# Mutating a nanobody against a MoaD/ThiS family protein

How can a binder grip a surface whose nonpolar side chains are mostly small and lie among charges? Alanine, valine and proline offer little area to bury, while the neighbouring glutamates and arginines need polar partners if they are to give up their water. This was the problem posed by a site of helices and loops on a MoaD/ThiS family protein from Sphingomonadaceae. All structures and outcomes here were computed, not measured.

Target sequence: MTEVQIELCGRLADQLGRQISAVVPDRGLAVEGLLATLSTTFPPLEVPIASGRIKVCVNDEIVSQDYVVQPQDEVALFPPVSGG

Starting nanobody sequence: QVQLVESGGGSVQPGESLRLSCQASGRIFSKLPMAWYRQAPGKQRELVARISTDDNKIYGDSAWGRFTISRDNTRNTVYLQMTSLNVEDTAVYYCNGLLIIDEDDNKYERYWGRGTQVTVSS

Computed backbone of the complex, before any changes:
Amino acid sequence: MTEVQIELCGRLADQLGRQISAVVPDRGLAVEGLLATLSTTFPPLEVPIASGRIKVCVNDEIVSQDYVVQPQDEVALFPPVSGG
Amino acid sequence: QVQLVESGGGSVQPGESLRLSCQASGRIFSKLPMAWYRQAPGKQRELVARISTDDNKIYGDSAWGRFTISRDNTRNTVYLQMTSLNVEDTAVYYCNGLLIIDEDDNKYERYWGRGTQVTVSS
């Protein structure tokens, strides 16, 4: 298990700051599994994740929900519209 | 105001399947993101699967590849099809609805069912 730093962009950062962390298994974790973990760990993320409006960027590319995040990856979350 | 009632739990052997159902009362089911959570003895409650109002689905790590969430708005019902069950899936499974009142202000209401027991043992 490795702690991965996750950048929060736009208004996602308003309540939690620009950086949060999550634990990712050494085998990797699908983006949807990461989102599930974040929604329970960080209450301000629950509504954005439940609405299906979060975009996930890994190593500077937007990825699909089945993409497997590795411990060394750079992860960022974006709101779809208000990401100022 | 919204009541959620789970059914379909029971005892099964490893490798078997179960289908859980959650029936919602109330007029707004089609406007609720719905979810299944579970809690095993001595563990924290975890998100198993979530389905948005637009049918976008996410699965927790423990369910990925084995479980399927779906919804039927005409029956006000959400389902969890569980396959390839193992002993670690033993838990109380809870239905959850999340009424989003104001996404910009992060205002919402949560609704929980009473839970249905799933036991996997040889």

Numbering runs sequentially along each chain, without an antibody scheme. In the starting model, nanobody CDR2 residues N56 to Y59 lay along target E32, G33, L35 and Q65, flanked by the nanobody framework. In CDR3, L98, I100, E103 and Y108 gathered around target V47. Salt bridges joined nanobody R50 and R110 to target E46, nanobody E103 to target R53, and nanobody D61 to target R27. Each mutant was made from the parent sequence, meaning the best nanobody up to that point.

1. Once D54->Y, E103->D and N106->G were introduced, the predicted interaction weakened greatly. In CDR3, E103 had touched target V47 and paired with target R53, whereas N106 only grazed the surface and CDR2's D54 had no stable partner. The mutant could not be placed reliably. Aspartate may have been too short for the salt bridge, or glycine may have loosened the loop.

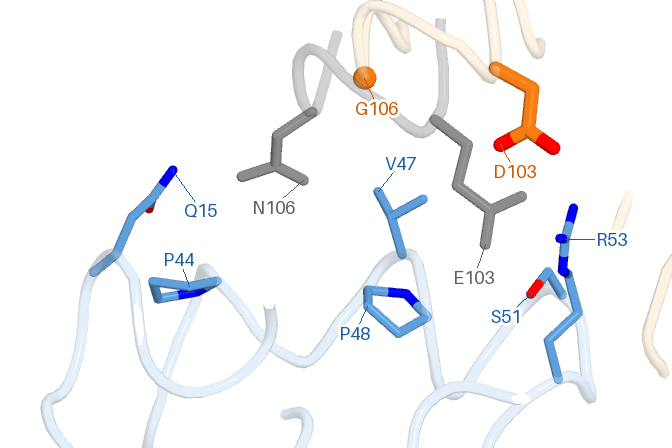
E103->D and N106->G are overlaid on the parent's pose, with old side chains gray, new ones orange, and target residues including Q15, V47 and R53 blue. Only one of the repeated predictions is pictured each time, with dashes for its possible hydrogen bonds; a bond that most other predictions lack is treated as absent in the text.

2. The combination K57->S, I58->Y and N106->M was predicted to fall far below the parent sequence. In CDR2, K57 had made a backbone hydrogen bond to target Q65, and I58 had rested against target E32 and L35. No dependable complex emerged. Since serine retains the same backbone, crowding by the tyrosine ring seemed a likelier cause, although neither change was tested alone.

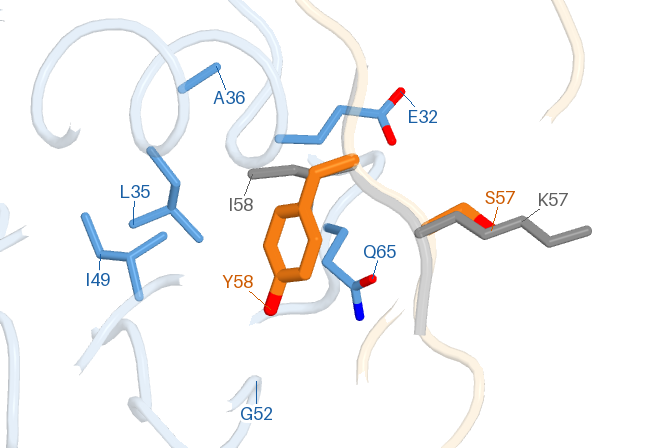
I58->Y and K57->S are shown with target E32, L35, A36 and Q65.

3. With P33->L and I58->T, the nanobody's predicted affinity fell sharply. P33 in CDR1 had touched target A50, and I58 had supplied a hydrocarbon surface for target L35. Threonine keeps isoleucine's branching but is smaller and more polar, which might suit that surface poorly. The mutant's position was uncertain, however, and the larger leucine could also have interfered.

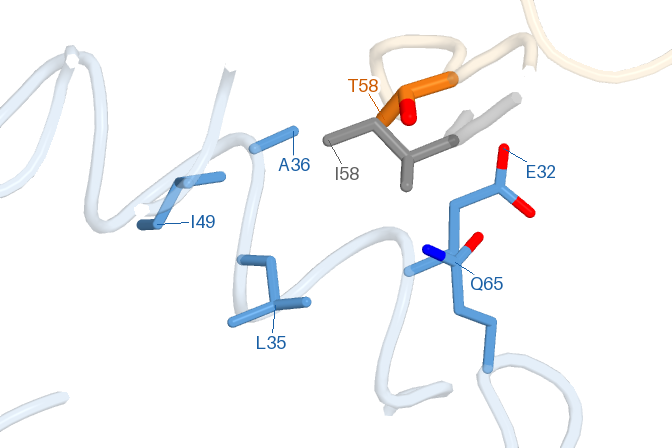
I58->T is shown beside target E32, L35 and A36.

4. When I100->V and E103->I entered CDR3, the modelled interaction became much weaker. I100 had covered target V47 and S51, and valine offers one carbon less to do so. Isoleucine at 103 could not replace the charge that had paired with target R53. Either loss might explain why no convincing binding arrangement was found.

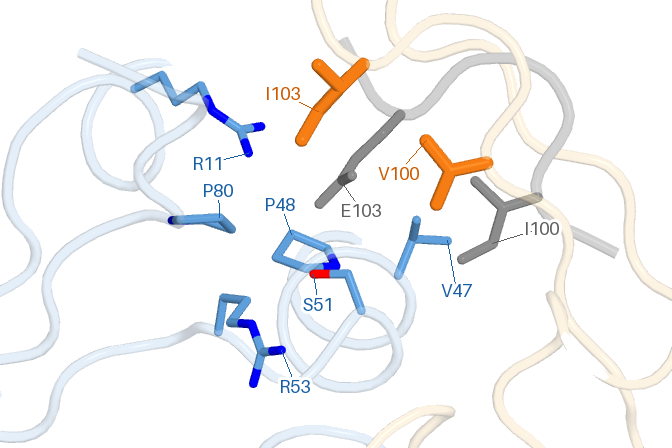
E103->I and I100->V appear with target V47, S51 and R53.

5. The set R50->K, I58->V and L98->V substantially underperformed the parent sequence in the prediction. R50 in CDR2 had bridged to target E46 and leaned on target A50, while nanobody I58 and L98 had met target L35 and V47, respectively. Each replacement kept its chemical class but lost reach. No reliable complex resulted, suggesting that shape mattered at one or more of these positions.

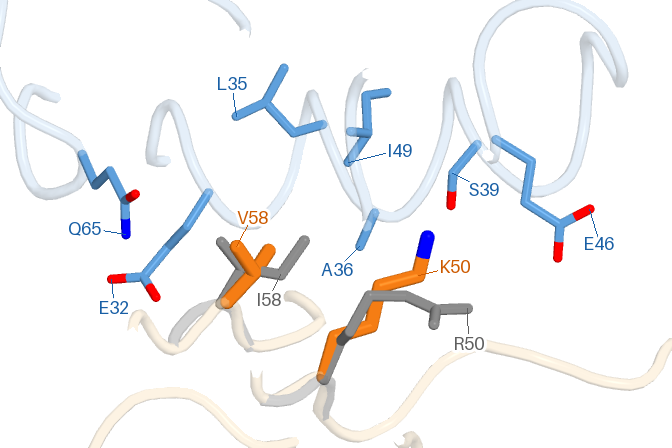
I58->V and R50->K are superimposed on the parent's pose near target E32, L35 and E46.

6. Through N56->Y and Y59->A in CDR2, predicted affinity rose greatly. N56 had hydrogen-bonded to target Q65, and the new tyrosine lay against target G52 and Q65. A59 gave up the old ring's contact with target E32 but kept the backbone hydrogen bonds to target E32 and G33, and nanobody I58 gained contact with target A36. A ring may cover exposed glycine well, and alanine may have let the strand settle closer, but their contributions were not separated. This mutant became the parent sequence.

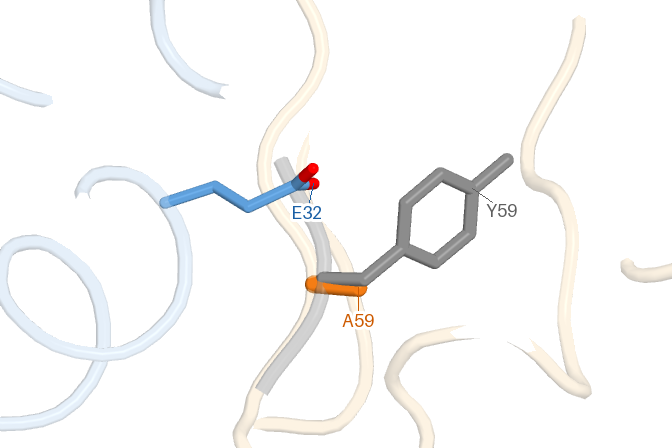
Y59->A is shown next to target E32.

7. Once P33->Y and Y56->Q were made, the computed interaction weakened markedly. Tyrosine may have been too bulky where the compact P33 had met target A50. Glutamine, meanwhile, replaced the flat ring over target G52 and Q65 with a flexible polar chain. The new contacts were too uncertain to distinguish these explanations.

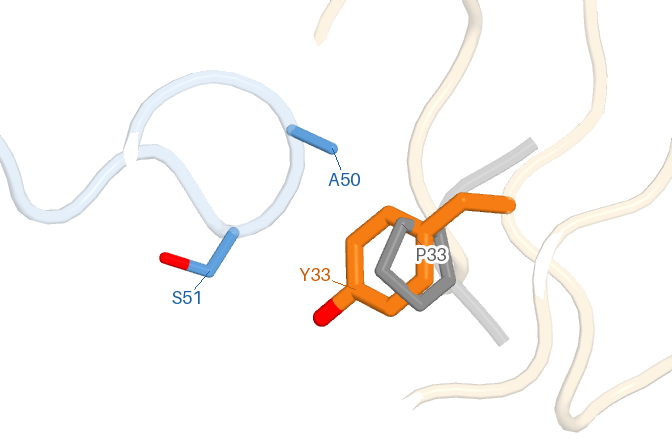
P33->Y appears beside target A50 and S51.

8. The trio Y56->R, I58->V and Y108->L was expected to perform far worse than the parent sequence. It removed the rings that had faced target G52 and V47, and trimmed the side chain lying against target E32, L35 and A36. Poorer surface fit in both CDR2 and CDR3 was a plausible cause, though the mutant had no trustworthy placement.

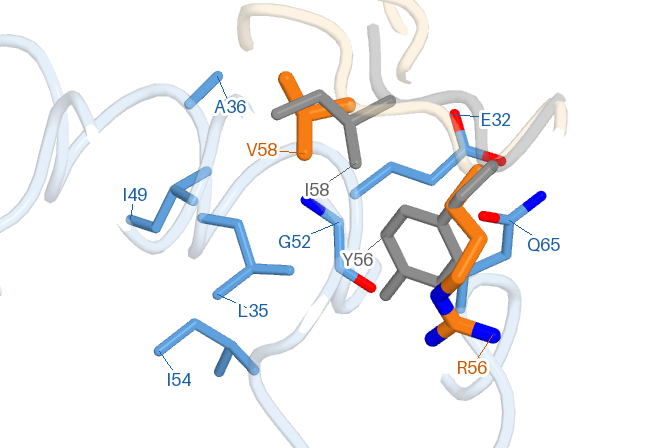
I58->V and Y56->R are drawn with target E32, L35, G52 and Q65.

9. With I58->L and A59->Y, modelled affinity dropped steeply. Leucine matches isoleucine in size but branches farther from the backbone, so it may have fitted target L35 and A36 differently. No clear binding mode emerged. Because the starting nanobody had accommodated Y59 beside target E32, suspicion fell on leucine or on the combination.

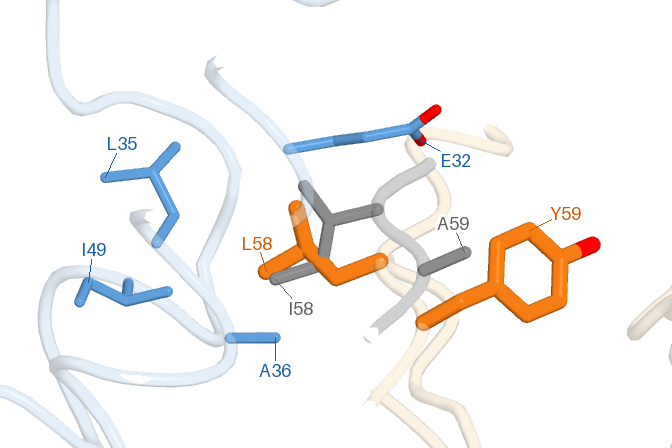
I58->L and A59->Y are shown against target E32, L35, A36 and I49.

10. After D54->E, Y56->N and A59->Y were introduced, the predicted interaction weakened. This restored the starting residues at 56 and 59, while position 54 still lacked a stable partner. N56 touched target G52 but not Q65, and Y59 kept the backbone bond to target E32 but not G33. Nanobody I58 lost target A36, although nanobody L98 gained target E46. The reversal supported the value of Y56 and A59 as a pair.

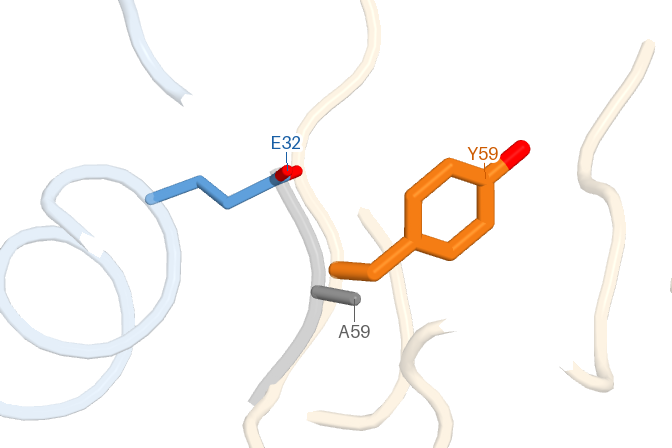
A59->Y is drawn alongside target E32.

11. The pair R50->H and I58->T trailed the parent sequence by a wide predicted margin. Histidine is shorter than arginine and mostly neutral, making it an unlikely substitute in the salt bridge to target E46. Threonine again brought a hydroxyl to the position facing target L35 and A36. Both explanations remained tentative because the complex was poorly defined.

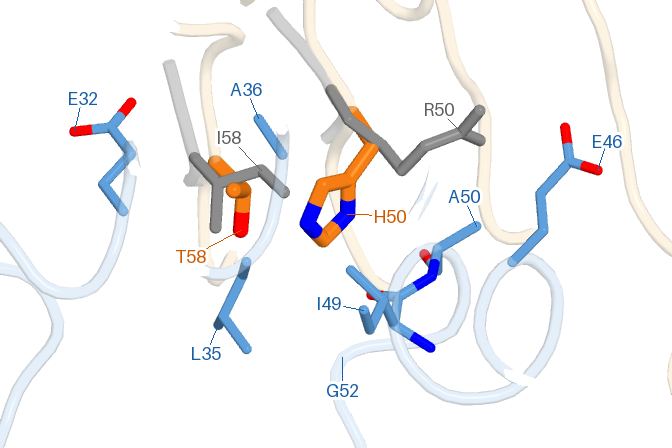
I58->T and R50->H appear with target L35, A36, E46 and A50.

12. Through S52->R, I100->V and N106->I, the nanobody lost much of its predicted affinity. S52 in CDR2 had only brushed target A50, S51 and G52, and arginine there might have been crowded or repelled by target R53. In CDR3, valine shortened a side chain touching target V47 and S51, while N106 had made little contact. The mutant's own contacts could not be established.

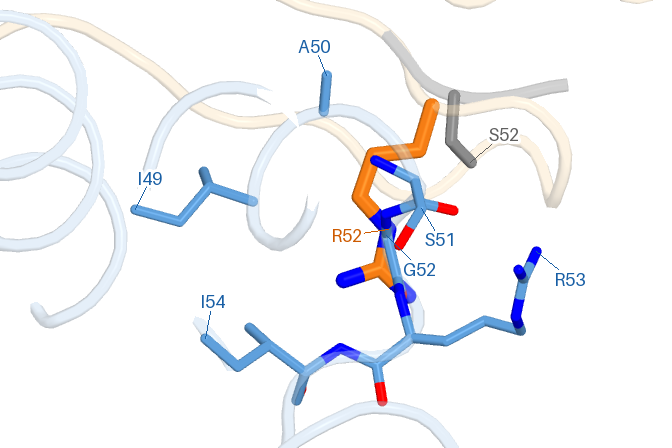
S52->R is laid onto the parent's pose beside target A50, S51, G52 and R53.

13. Once Y56->F, I100->S and D104->E were in place, the modelled interaction was far weaker. F56 still covered target G52 and Q65 and also reached L35. In CDR3, however, S100 lost its hold on target V47 and S51, and E104 did not keep the salt bridge that D104 had made with target R11. Nanobody K57 also lost its bond to target Q65, and nanobody D61 its contact with target L29. The CDR3 mutations looked most costly, though phenylalanine could not be cleared.

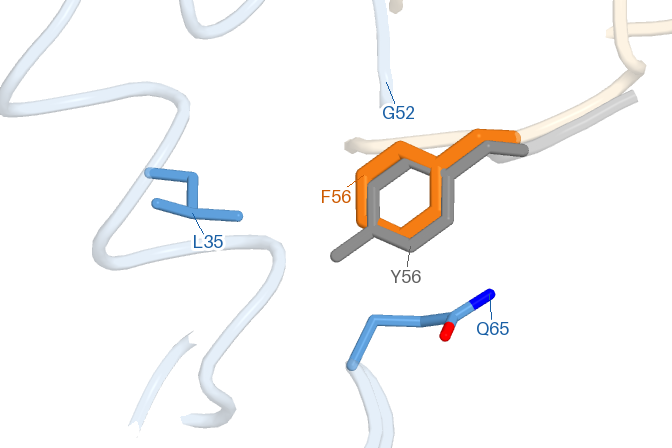
Y56->F is shown with target L35, G52 and Q65.

14. The combination P33->D and K57->I was computed to be much poorer than the parent sequence. Aspartate put a charge where proline had met target A50, whose methyl group cannot compensate for lost water. K57 had bonded to target Q65 through the backbone, so any harm from isoleucine was probably indirect. The model offered no credible arrangement for checking either idea.

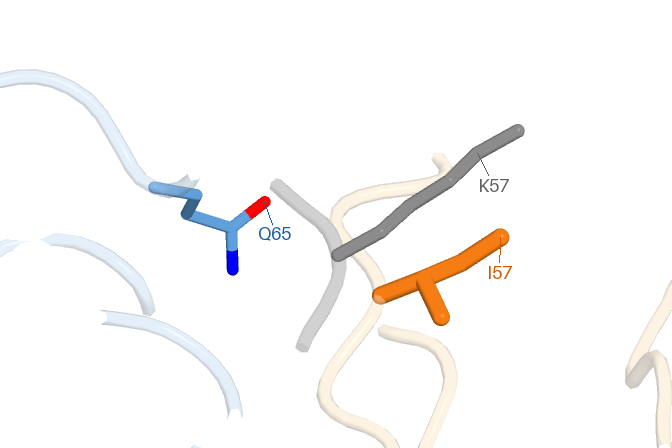
K57->I appears next to target Q65.

15. With R50->L, I58->N and R110->K, expected affinity fell a long way. Both arginines, one in CDR2 and one in CDR3, had paired with target E46. Leucine removed one charge, lysine reshaped the other, and asparagine made the position facing target L35 polar. Any of these could have left the nanobody without a settled orientation.

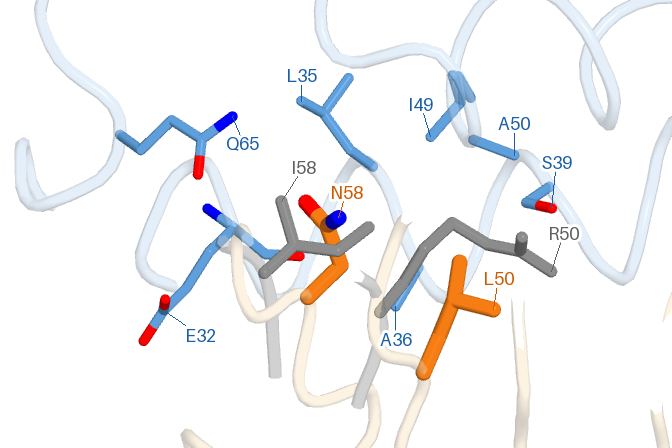
I58->N and R50->L are drawn near target E32, L35, A36 and A50.

16. When D104->Y, N106->L and Y108->P were introduced into CDR3, the predicted interaction strengthened. Y104 traded the salt bridge with target R11 for close contact with target R11 and P48. L106 settled against target Q15 and P44, where asparagine had only skimmed the surface, and P108 maintained contact with target V47. Nanobody I100 gained target A50, while nanobody L98 lost target V47. Covering the target's prolines with nonpolar groups may have outweighed the lost charge pair. All three mutations passed into the parent sequence.

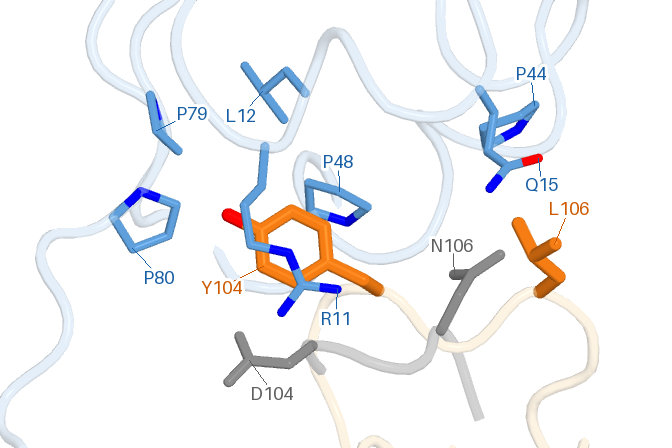
D104->Y and N106->L are shown with target R11, Q15, P44 and P48.

17. The set S52->Y, Y56->T and I100->Q was predicted to lag far behind the parent sequence. It added bulk near target S51, removed the ring over target G52, and put an amide where I100 had covered target V47, A50 and S51. Crowding and lost nonpolar contact were both plausible, but the mutant's placement was too doubtful to decide.

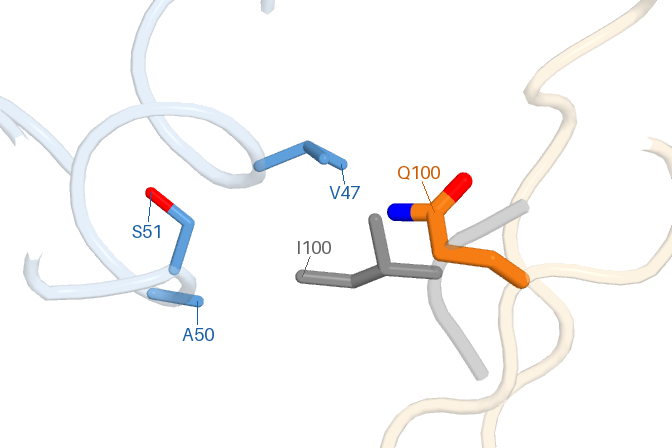
I100->Q is overlaid on the parent's pose with target V47, A50 and S51.

18. Through I28->T, P33->A and I100->M, predicted affinity rose. In CDR1, position 28 made no lasting contact before or after, and A33 touched target A50 more lightly than proline had. M100 retained target V47, A50 and S51. Nanobody D54 gained a salt bridge to target R53, and nanobody W64 and D105 reached target D66 and V47, respectively, while nanobody A59 lost its backbone bond to target G33. Flexible methionine and small alanine may have allowed a shift in seating, but no mutation could be credited alone. All three were kept.

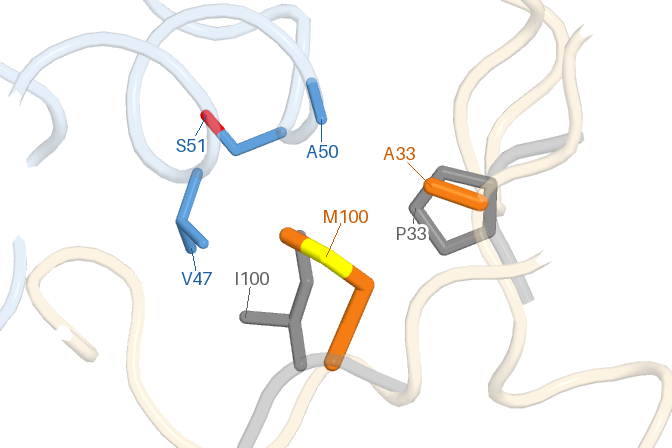
I100->M and P33->A appear beside target V47, A50 and S51.

Mutant 18 was the best design overall, with a confidently modelled interface and far better predicted binding than the start. It carried I28->T, P33->A, N56->Y, Y59->A, I100->M, D104->Y, N106->L and Y108->P.

Final nanobody sequence: QVQLVESGGGSVQPGESLRLSCQASGRTFSKLAMAWYRQAPGKQRELVARISTDDYKIAGDSAWGRFTISRDNTRNTVYLQMTSLNVEDTAVYYCNGLLMIDEYDLKPERYWGRGTQVTVSS

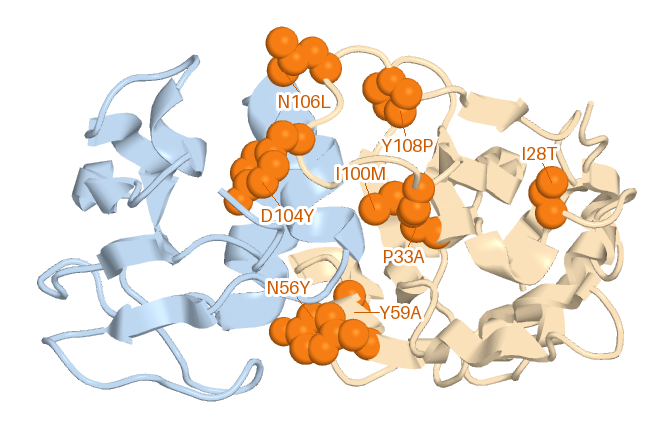
The whole final complex is shown with the target pale blue, the nanobody pale orange, and side chains that differ from the start as orange spheres.

Since mutations always came in groups, preferences at single positions remained inferences. In CDR2, the predictions favored an aromatic ring at 56 over target G52 and Q65, isoleucine at 58 against target E32, L35 and A36, and a small residue at 59, with backbone hydrogen bonds at 57 and 59. In CDR3, they favored methionine or isoleucine at 100 over target V47, A50 and S51, together with tyrosine at 104 and leucine at 106 against the target's prolines, and they accepted proline at 108. Framework L47 and W64 extended the interface, and nanobody charges complemented the target's: D61 for target R27, D54 and E103 for target R53, and R110 for target E46.

The predictions disfavored combinations that put a bulky or charged residue at nanobody position 33, enlarged 52, replaced R50 or E103, or made 100 shorter or polar. Every mutant that replaced I58 was predicted to bind far worse, even with valine or leucine, so matching a side chain's chemical class appeared insufficient unless its shape also fitted.